# Reading a minibinder's interface with a bacterial cupin

The starting design is a 70-residue minibinder with three helices and an N-terminal loop. It lies against a largely β-stranded surface of its target, a bacterial cupin domain-containing protein.

Target sequence: MSVFPDIVRRLPEAGLSIDGLTIHISHSDTHEVWFLHSEAPVDYPPHAHSAQWGIVLTGEIEITMQGKRRCFAKGDSYYLPEGVEHSVKMSAGYAEIIFVNEPDFLGRTAAASRAID

Starting binder sequence: SEKPPFSKENQKNFADDIIDLAKQAEKNEEGLEILEIVVSQFLKPFPNGEAKESMEKLLKAIEKTKKALQ

The two are predicted to dock like this:
Amino acid sequence: MSVFPDIVRRLPEAGLSIDGLTIHISHSDTHEVWFLHSEAPVDYPPHAHSAQWGIVLTGEIEITMQGKRRCFAKGDSYYLPEGVEHSVKMSAGYAEIIFVNEPDFLGRTAAASRAID
Amino acid sequence: SEKPPFSKENQKNFADDIIDLAKQAEKNEEGLEILEIVVSQFLKPFPNGEAKESMEKLLKAIEKTKKALQ
Repeated sequence: MSVFPDIVRRLPEAGLSIDGLTIHISHSDTHEVWFLHSEAPVDYPPHAHSAQWGIVLTGEIEITMQGKRRCFAKGDSYYLPEGVEHSVKMSAGYAEIIFVNEPDFLGRTAAASRAID
Repeated sequence: SEKPPFSKENQKNFADDIIDLAKQAEKNEEGLEILEIVVSQFLKPFPNGEAKESMEKLLKAIEKTKKALQ
């Protein structure tokens, strides 16, 4: 069950085809806010995209970037610079909020993942 | 360990989004704990100014509301 309040759960969902991953998106002309929850573990392959700032709400995320692994848990935040290749592993029940300075971040992220994979 | 590089304008926009969500959020212990985490993380990279002051006030209000629910 999502840890997000009802107002967030009513936002439009991303159309990503990843089992157990739900993303609600608040759109604007200049940026997006992603509300991400994963019911199952996620192992997302190496990819690159616009810069993002993540705030971890529950569970853990492991980010591998430039050969280094870093783990973030509830109450931590992280920053992924634009264009830096990285991969992520999320624990079951993971949740985070992502801030991105690109209004079509989802479309670019999905396209980049398909191209890598 | 890097700071978010977003401009003051983008930081203000993100803060406004958080404030709007907080106004409409569920007032239970779980929802307030989530907001407290988000607001606390948002304060770390923000420079002094109106946006940071607004988030500090919101954090204090969240803390007061949580205590009242105990």

All structures and binding effects here are computed estimates that no experiment has tested.

The binder's N-terminal loop rests on target W53 and Y79. Helix 1 runs past target N101, H31 and F99 toward I7. Helix 2 stretches from target K74, across L57 and I55, back to W53, while helix 3 stays out of the interface.

A script chooses the swaps, which are always in the binder. Each mutant is built from the baseline, the best design up to that point, and compared with it.

## The polar contacts at target N101 and K74

What does N10T do in helix 1? Predicted affinity increases. The binder's asparagine hydrogen-bonds to target N101, and threonine keeps a hydrogen bond while also packing against that residue. Its hydroxyl and methyl groups sit side by side, which plausibly lets one short side chain do both jobs. T10 joins the baseline.

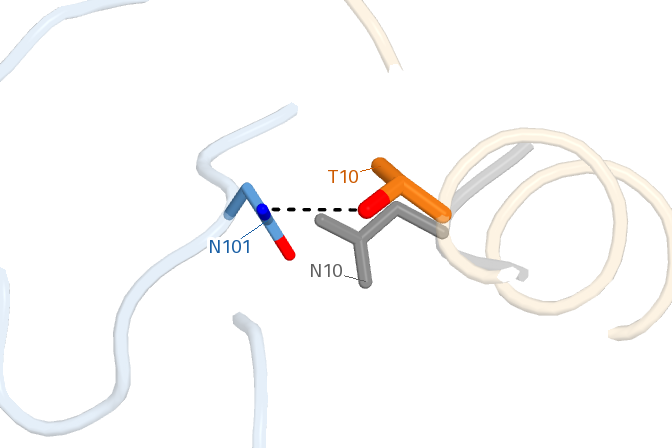
N10T beside target N101, with the old side chain in gray, the new one in orange and target residues in blue. Throughout, dashed lines are the polar contacts of just the one model drawn; the text follows the consensus of the predictions, so the two can differ.

How does E33K, in helix 2, compare? Computed binding goes down. Binder E33 forms a salt bridge with target K74, and the swap turns that pair into neighboring positive charges, the likely source of the penalty. Farther along the helix, binder Q41 loses its packing against target G75, D76 and S77. Binder N13 gains a hydrogen bond to target T30, but the baseline keeps its glutamate.

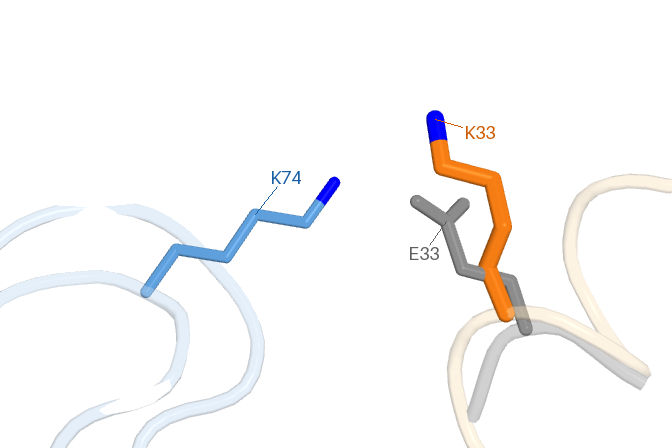
E33K next to target K74.

## The N-terminal loop and the helix faces

What happens with F6I in the N-terminal loop? Predicted affinity drops sharply, and the model cannot place the mutant on the target with confidence. Binder F6 lies against target W53 and Y79, both aromatic. Isoleucine is also hydrophobic, but it is shorter and branches near the backbone, so it probably cannot replace the ring's broad, flat surface. F6 stays.

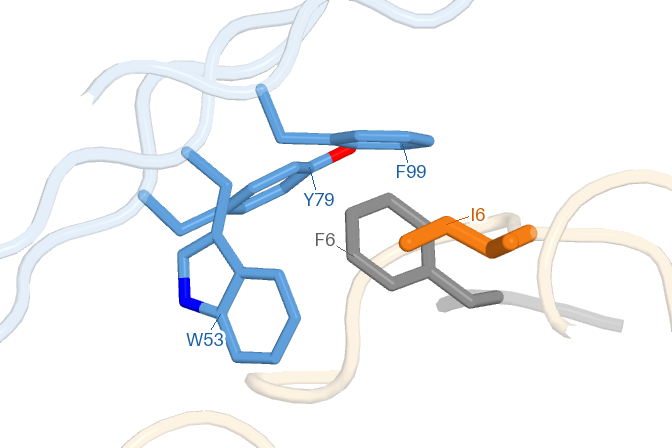
F6I among target W53, Y79 and F99.

And the combination P5E+N13I+Q24K? It comes out far behind in the prediction, with no dependable bound structure. In the baseline, binder P5 leans on target Y79, N13 on target H31 and Q24 on target I7. The swaps free a rigid loop position, put a β-branched residue in helix 1 and bring charges to uncharged contacts. Any of these could matter, and the set is dropped.

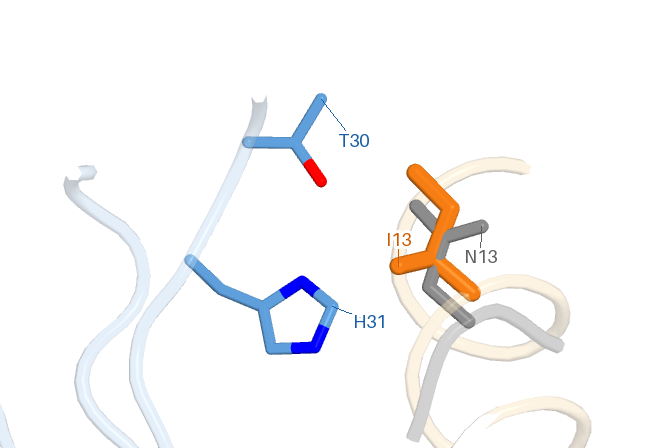
N13I near target T30 and H31.

Back in helix 2, what about E33F? This swap is predicted to be strongly deleterious and leaves the binder's position uncertain. Phenylalanine cannot form the salt bridge to target K74. Together with E33K, this suggests that the negative charge is useful, although the contacts do not explain why a neutral ring fares worse than lysine. E33 remains.

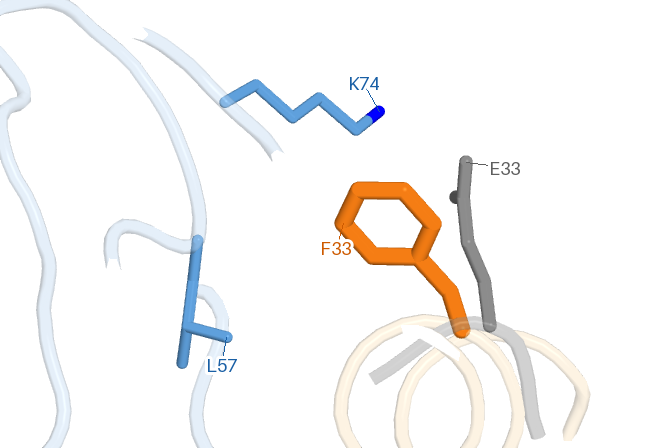
E33F, laid onto the earlier design's pose, with target L57 and K74.

Where does E2Y+I18V+F42Y land? Its predicted affinity is much lower, and no reliable binding arrangement emerges. Binder E2 only grazes target Y79 in the baseline, whereas I18 packs against target F99 and F42 against target W53. Valine shortens a hydrophobic contact, and tyrosine at 42 adds a hydroxyl that may lack room or a partner. Those look like modest changes, but their effects cannot be separated from that of E2Y. None is kept.

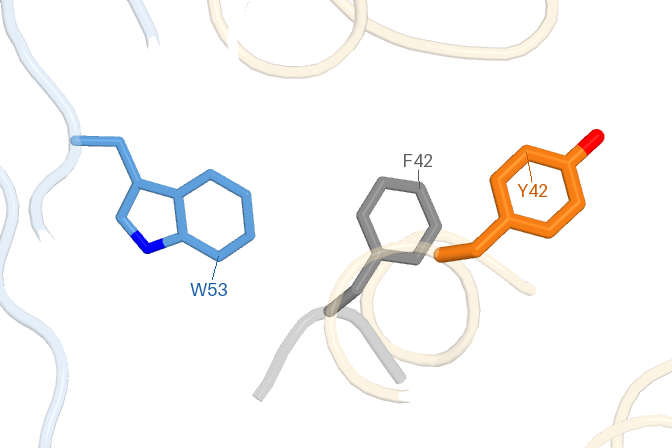
F42Y, laid onto the earlier design's pose, beside target W53.

## Around target H31 and S77

What comes of N13Y+G31N+K64E, a swap in each helix? Computed binding goes up. Binder N13 touches target H31, and the larger tyrosine covers T30 as well. Binder G31 has no lasting contact, but asparagine there reaches target P5. Position 64 stays clear of the target with either charge, and binder F14 picks up a contact with target W53. Broader packing is a reasonable explanation, though no single swap can claim the gain. All three enter the baseline.

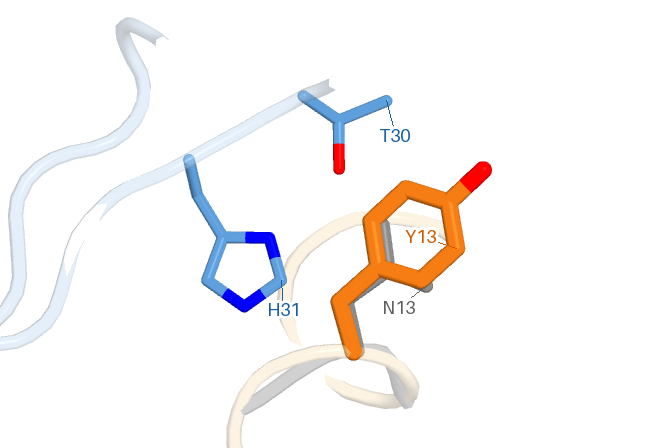
N13Y alongside target T30 and H31.

How does T10N+N31Q+Q41G fare? Predicted affinity decreases steeply, and the modeled complex becomes unreliable. T10N undoes the earlier gain at target N101, while N31Q lengthens the binder side chain that meets target P5.

Binder Q41, in helix 2, has the most to lose. It nestles against target I55, G75, D76 and S77, hydrogen-bonding to the backbones of G75 and S77 and to the S77 side chain. Glycine has no side chain to do this and also tends to loosen helices. That makes Q41G a likely contributor, though it is not tested alone. The baseline stands.

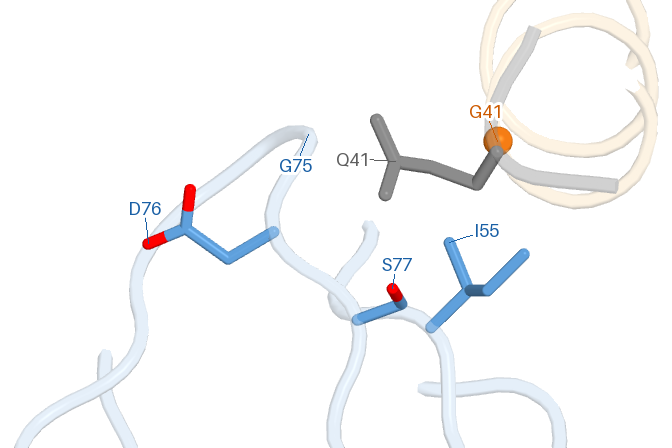
Q41G facing target I55, G75, D76 and S77.

What is the effect of F6N+Y13P+F42E? Computed binding falls a long way, with no trustworthy placement of the binder. The swaps strip aromatic rings from binder F6 (on target W53 and Y79), Y13 (on T30 and H31) and F42 (on W53). Proline is also likely to distort helix 1, and glutamate brings a charge to a hydrophobic patch. F6I has already shown that position 6 is sensitive, but the blame here cannot be divided. The mutant is set aside.

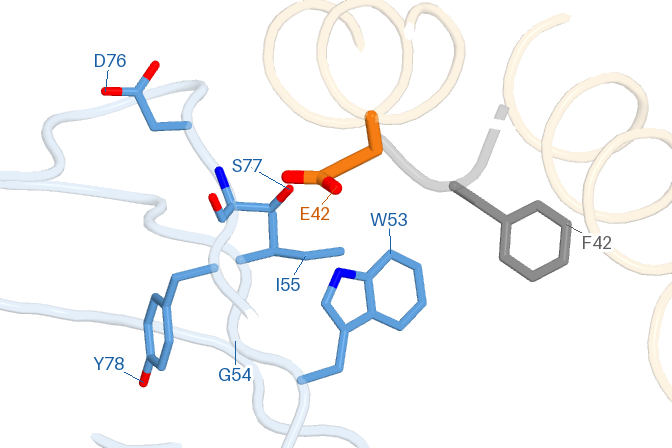
F42E, laid onto the earlier design's pose, with target W53, I55 and the stretch from D76 to Y78.

## Helix 3 and the loop over target Y79

What does E63K change in helix 3? The mutant finishes far behind in the prediction. Neither glutamate nor lysine makes steady contact with the target here. Elsewhere, binder F14 loses its contact with target W53 and Q41 its hydrogen bond to the target S77 backbone, while F42 gains packing on target F99 and P45 on W53. These mixed shifts do not readily explain so large a drop, which may be an indirect effect on the binder's fold or seating. E63 is retained.

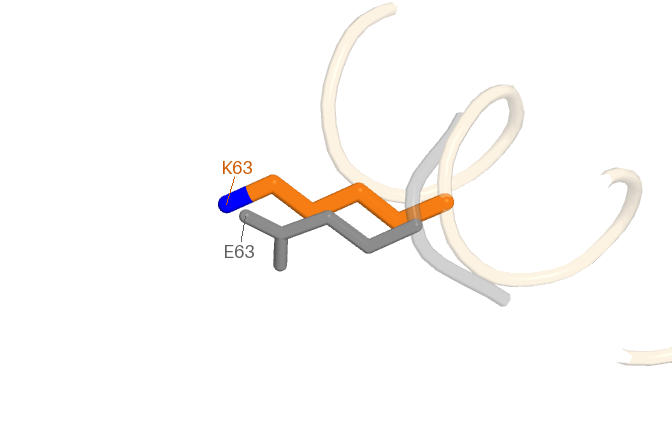
E63K, with no target residue close enough to be drawn.

How about K3F+P5E+Y13I? Predicted affinity is far lower, and the model finds no convincing way to seat the binder. Binder K3 merely brushes target Y79, but P5 packs against it, and Y13 covers target T30 and H31. This is the second mutant to pair glutamate at 5 with isoleucine at 13, and both fare badly. One or both swaps may be responsible, but they are never tried apart. Nothing carries forward.

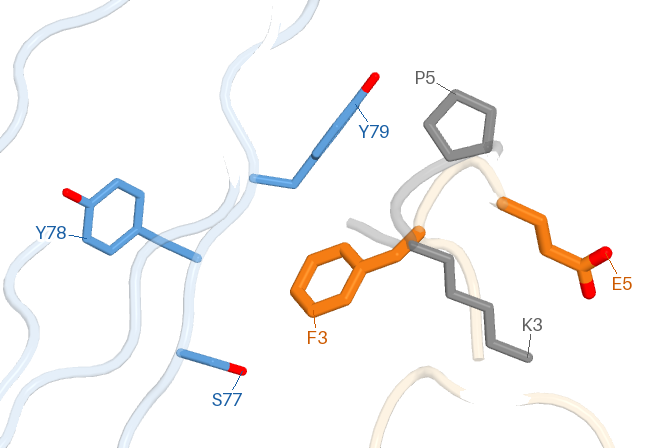
K3F and P5E beside target S77, Y78 and Y79.

What follows from P4H+Q24I+F42W? The set is predicted to be highly deleterious, leaving the bound arrangement in doubt. Binder P4 fits against target W53 and Y79, Q24 against I7, and F42 against W53. Histidine removes the proline's backbone constraint, isoleucine makes position 24 nonpolar, and tryptophan needs more room than phenylalanine. Crowding around W53 is one possible cause. The baseline is unchanged.

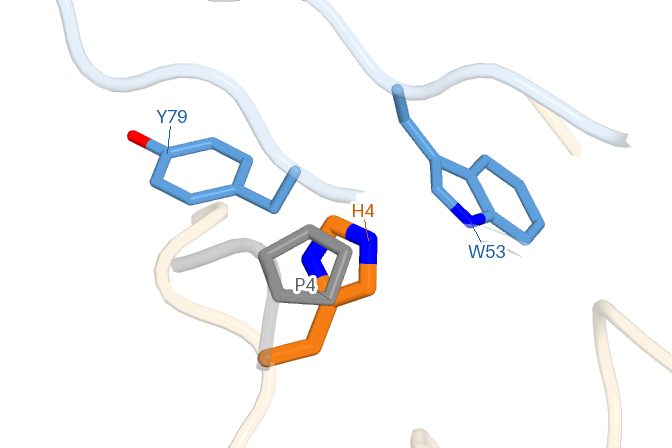
P4H with target W53 and Y79.

And P4F+I18L+V38A? Computed binding goes down. Phenylalanine at binder position 4 keeps the proline's partners, target W53 and Y79, and alanine at 38 touches the target only lightly, much as valine does. Leucine at 18, however, loses the contact that isoleucine makes with target F99. Binder F14 also slips off target V100 and N101, while P45 and F46 gain packing on W53. Looser packing along helix 1 may outweigh those gains, though no swap is isolated. This set is discarded too.

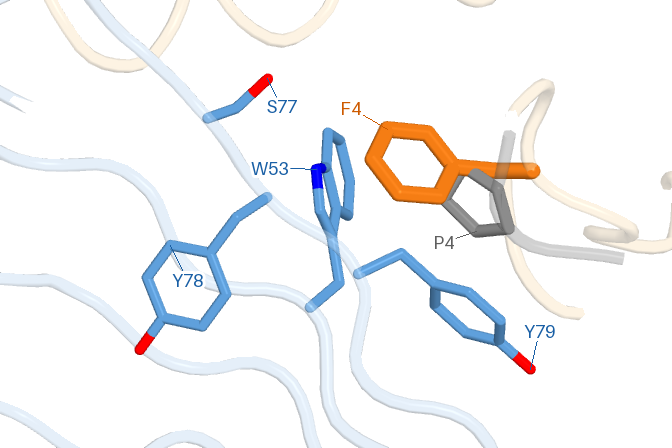
P4F near target W53, S77, Y78 and Y79.

## The end of helix 2 at target W53

What does P45A do at the end of helix 2? Predicted affinity increases substantially. Binder P45 only skims target W53, whereas alanine packs against it. Binder F46 also settles onto W53, F6 reaches target N101, and E2 meets target Y78. Proline lacks the backbone NH that helical hydrogen bonding needs, so alanine may allow a more regular turn and a closer fit. A45 becomes part of the baseline.

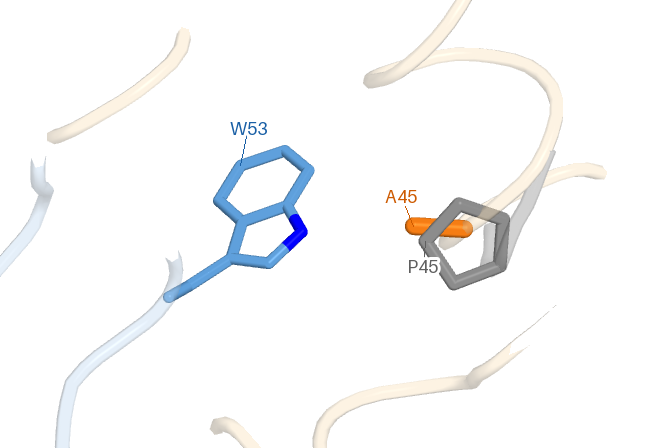
P45A beside target W53.

One residue along, how does F46I perform? Computed binding goes down sharply. Binder F46, in the loop after helix 2, rests on target W53, and isoleucine fails to hold that contact. Binder E2 also loses a salt bridge to target R70 and its packing on Y78. As at position 6, a branched aliphatic side chain seems a poor substitute for a ring. F46 stays.

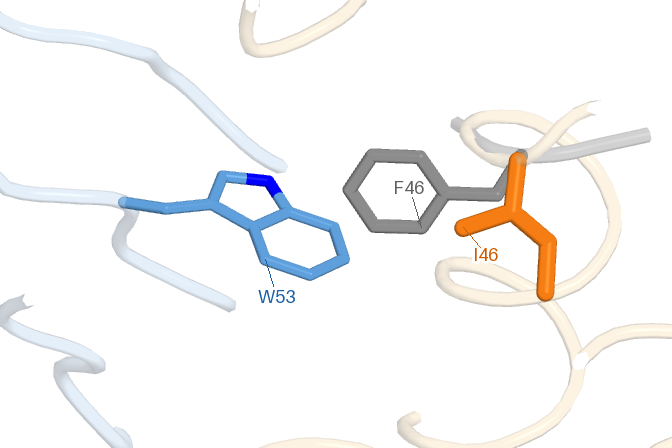
F46I next to target W53.

## The middle of helix 1 at target F99

What is the result of F14D in helix 1? Predicted affinity decreases drastically, and the complex can no longer be modeled with confidence. Binder F14 sits among target H31, W53, F99 and N101. Aspartate is too short to fill that space and would probably bury a charge among largely aromatic neighbors. The swap is rejected.

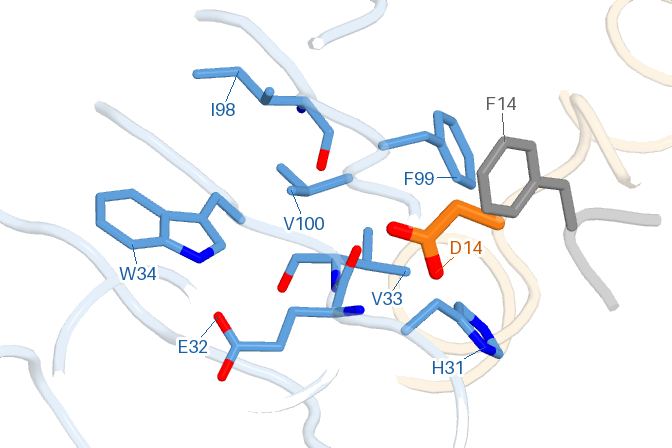
F14D, laid onto the earlier design's pose, with target H31, V33, F99 and V100.

How does F14M compare with the baseline? It comes out behind in the prediction, though less so than F14D. Methionine keeps the contacts with target W53 and F99 but gives up H31 and N101. Binder T10 and D17 lose packing on those same residues, N101 and H31 respectively, and E2 loses target Y78. A flexible hydrophobic chain appears to do only part of the ring's job, so F14 remains.

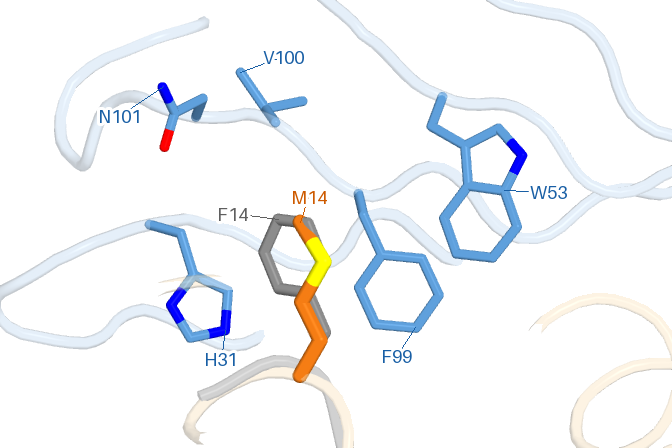
F14M among target H31, W53, F99, V100 and N101.

## What this target wants from a binder

The best design carries N10T+N13Y+G31N+P45A+K64E. Its predicted binding is far better than that of the start, and its interface is modeled with confidence.

Final binder sequence: SEKPPFSKETQKYFADDIIDLAKQAEKNEENLEILEIVVSQFLKAFPNGEAKESMEKLLKAIEETKKALQ

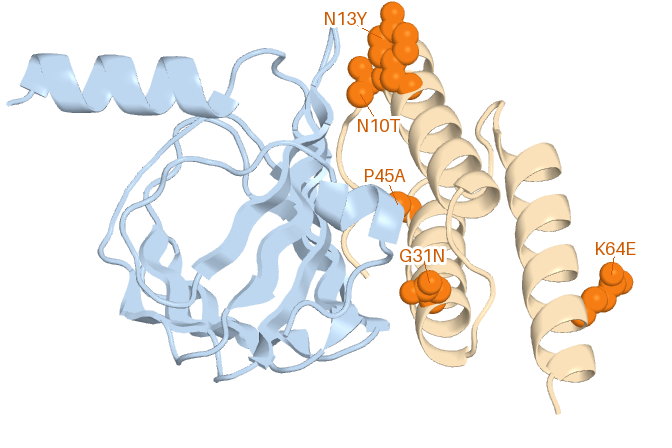
The whole final complex, with the target in pale blue, the binder in pale orange and the side chains that differ from the start as orange spheres.

The predictions favor a hydrophobic cluster around target W53, reaching out to Y79 and F99. Single swaps support phenylalanine at binder positions 6, 14 and 46, and alanine over proline at 45. Binder P4, P5, I18 and F42 complete the cluster, although they are only changed in combinations. I34 and I37, which are never varied, cover target L57.

Around that core, the predictions favor well-matched polar residues: threonine at binder position 10 for target N101, and glutamate at 33 for target K74. With less direct evidence, they also favor keeping binder Q41 for its hydrogen bonds to target G75 and S77. Tyrosine at 13 and asparagine at 31 add packing at the edges, but their support comes only as a set with K64E.

The changes to avoid, on these predictions, are trading the core rings for aliphatic or charged side chains and placing a positive charge opposite target K74. Positions away from the interface need care as well, since E63K lowers computed binding sharply without any steady contact of its own.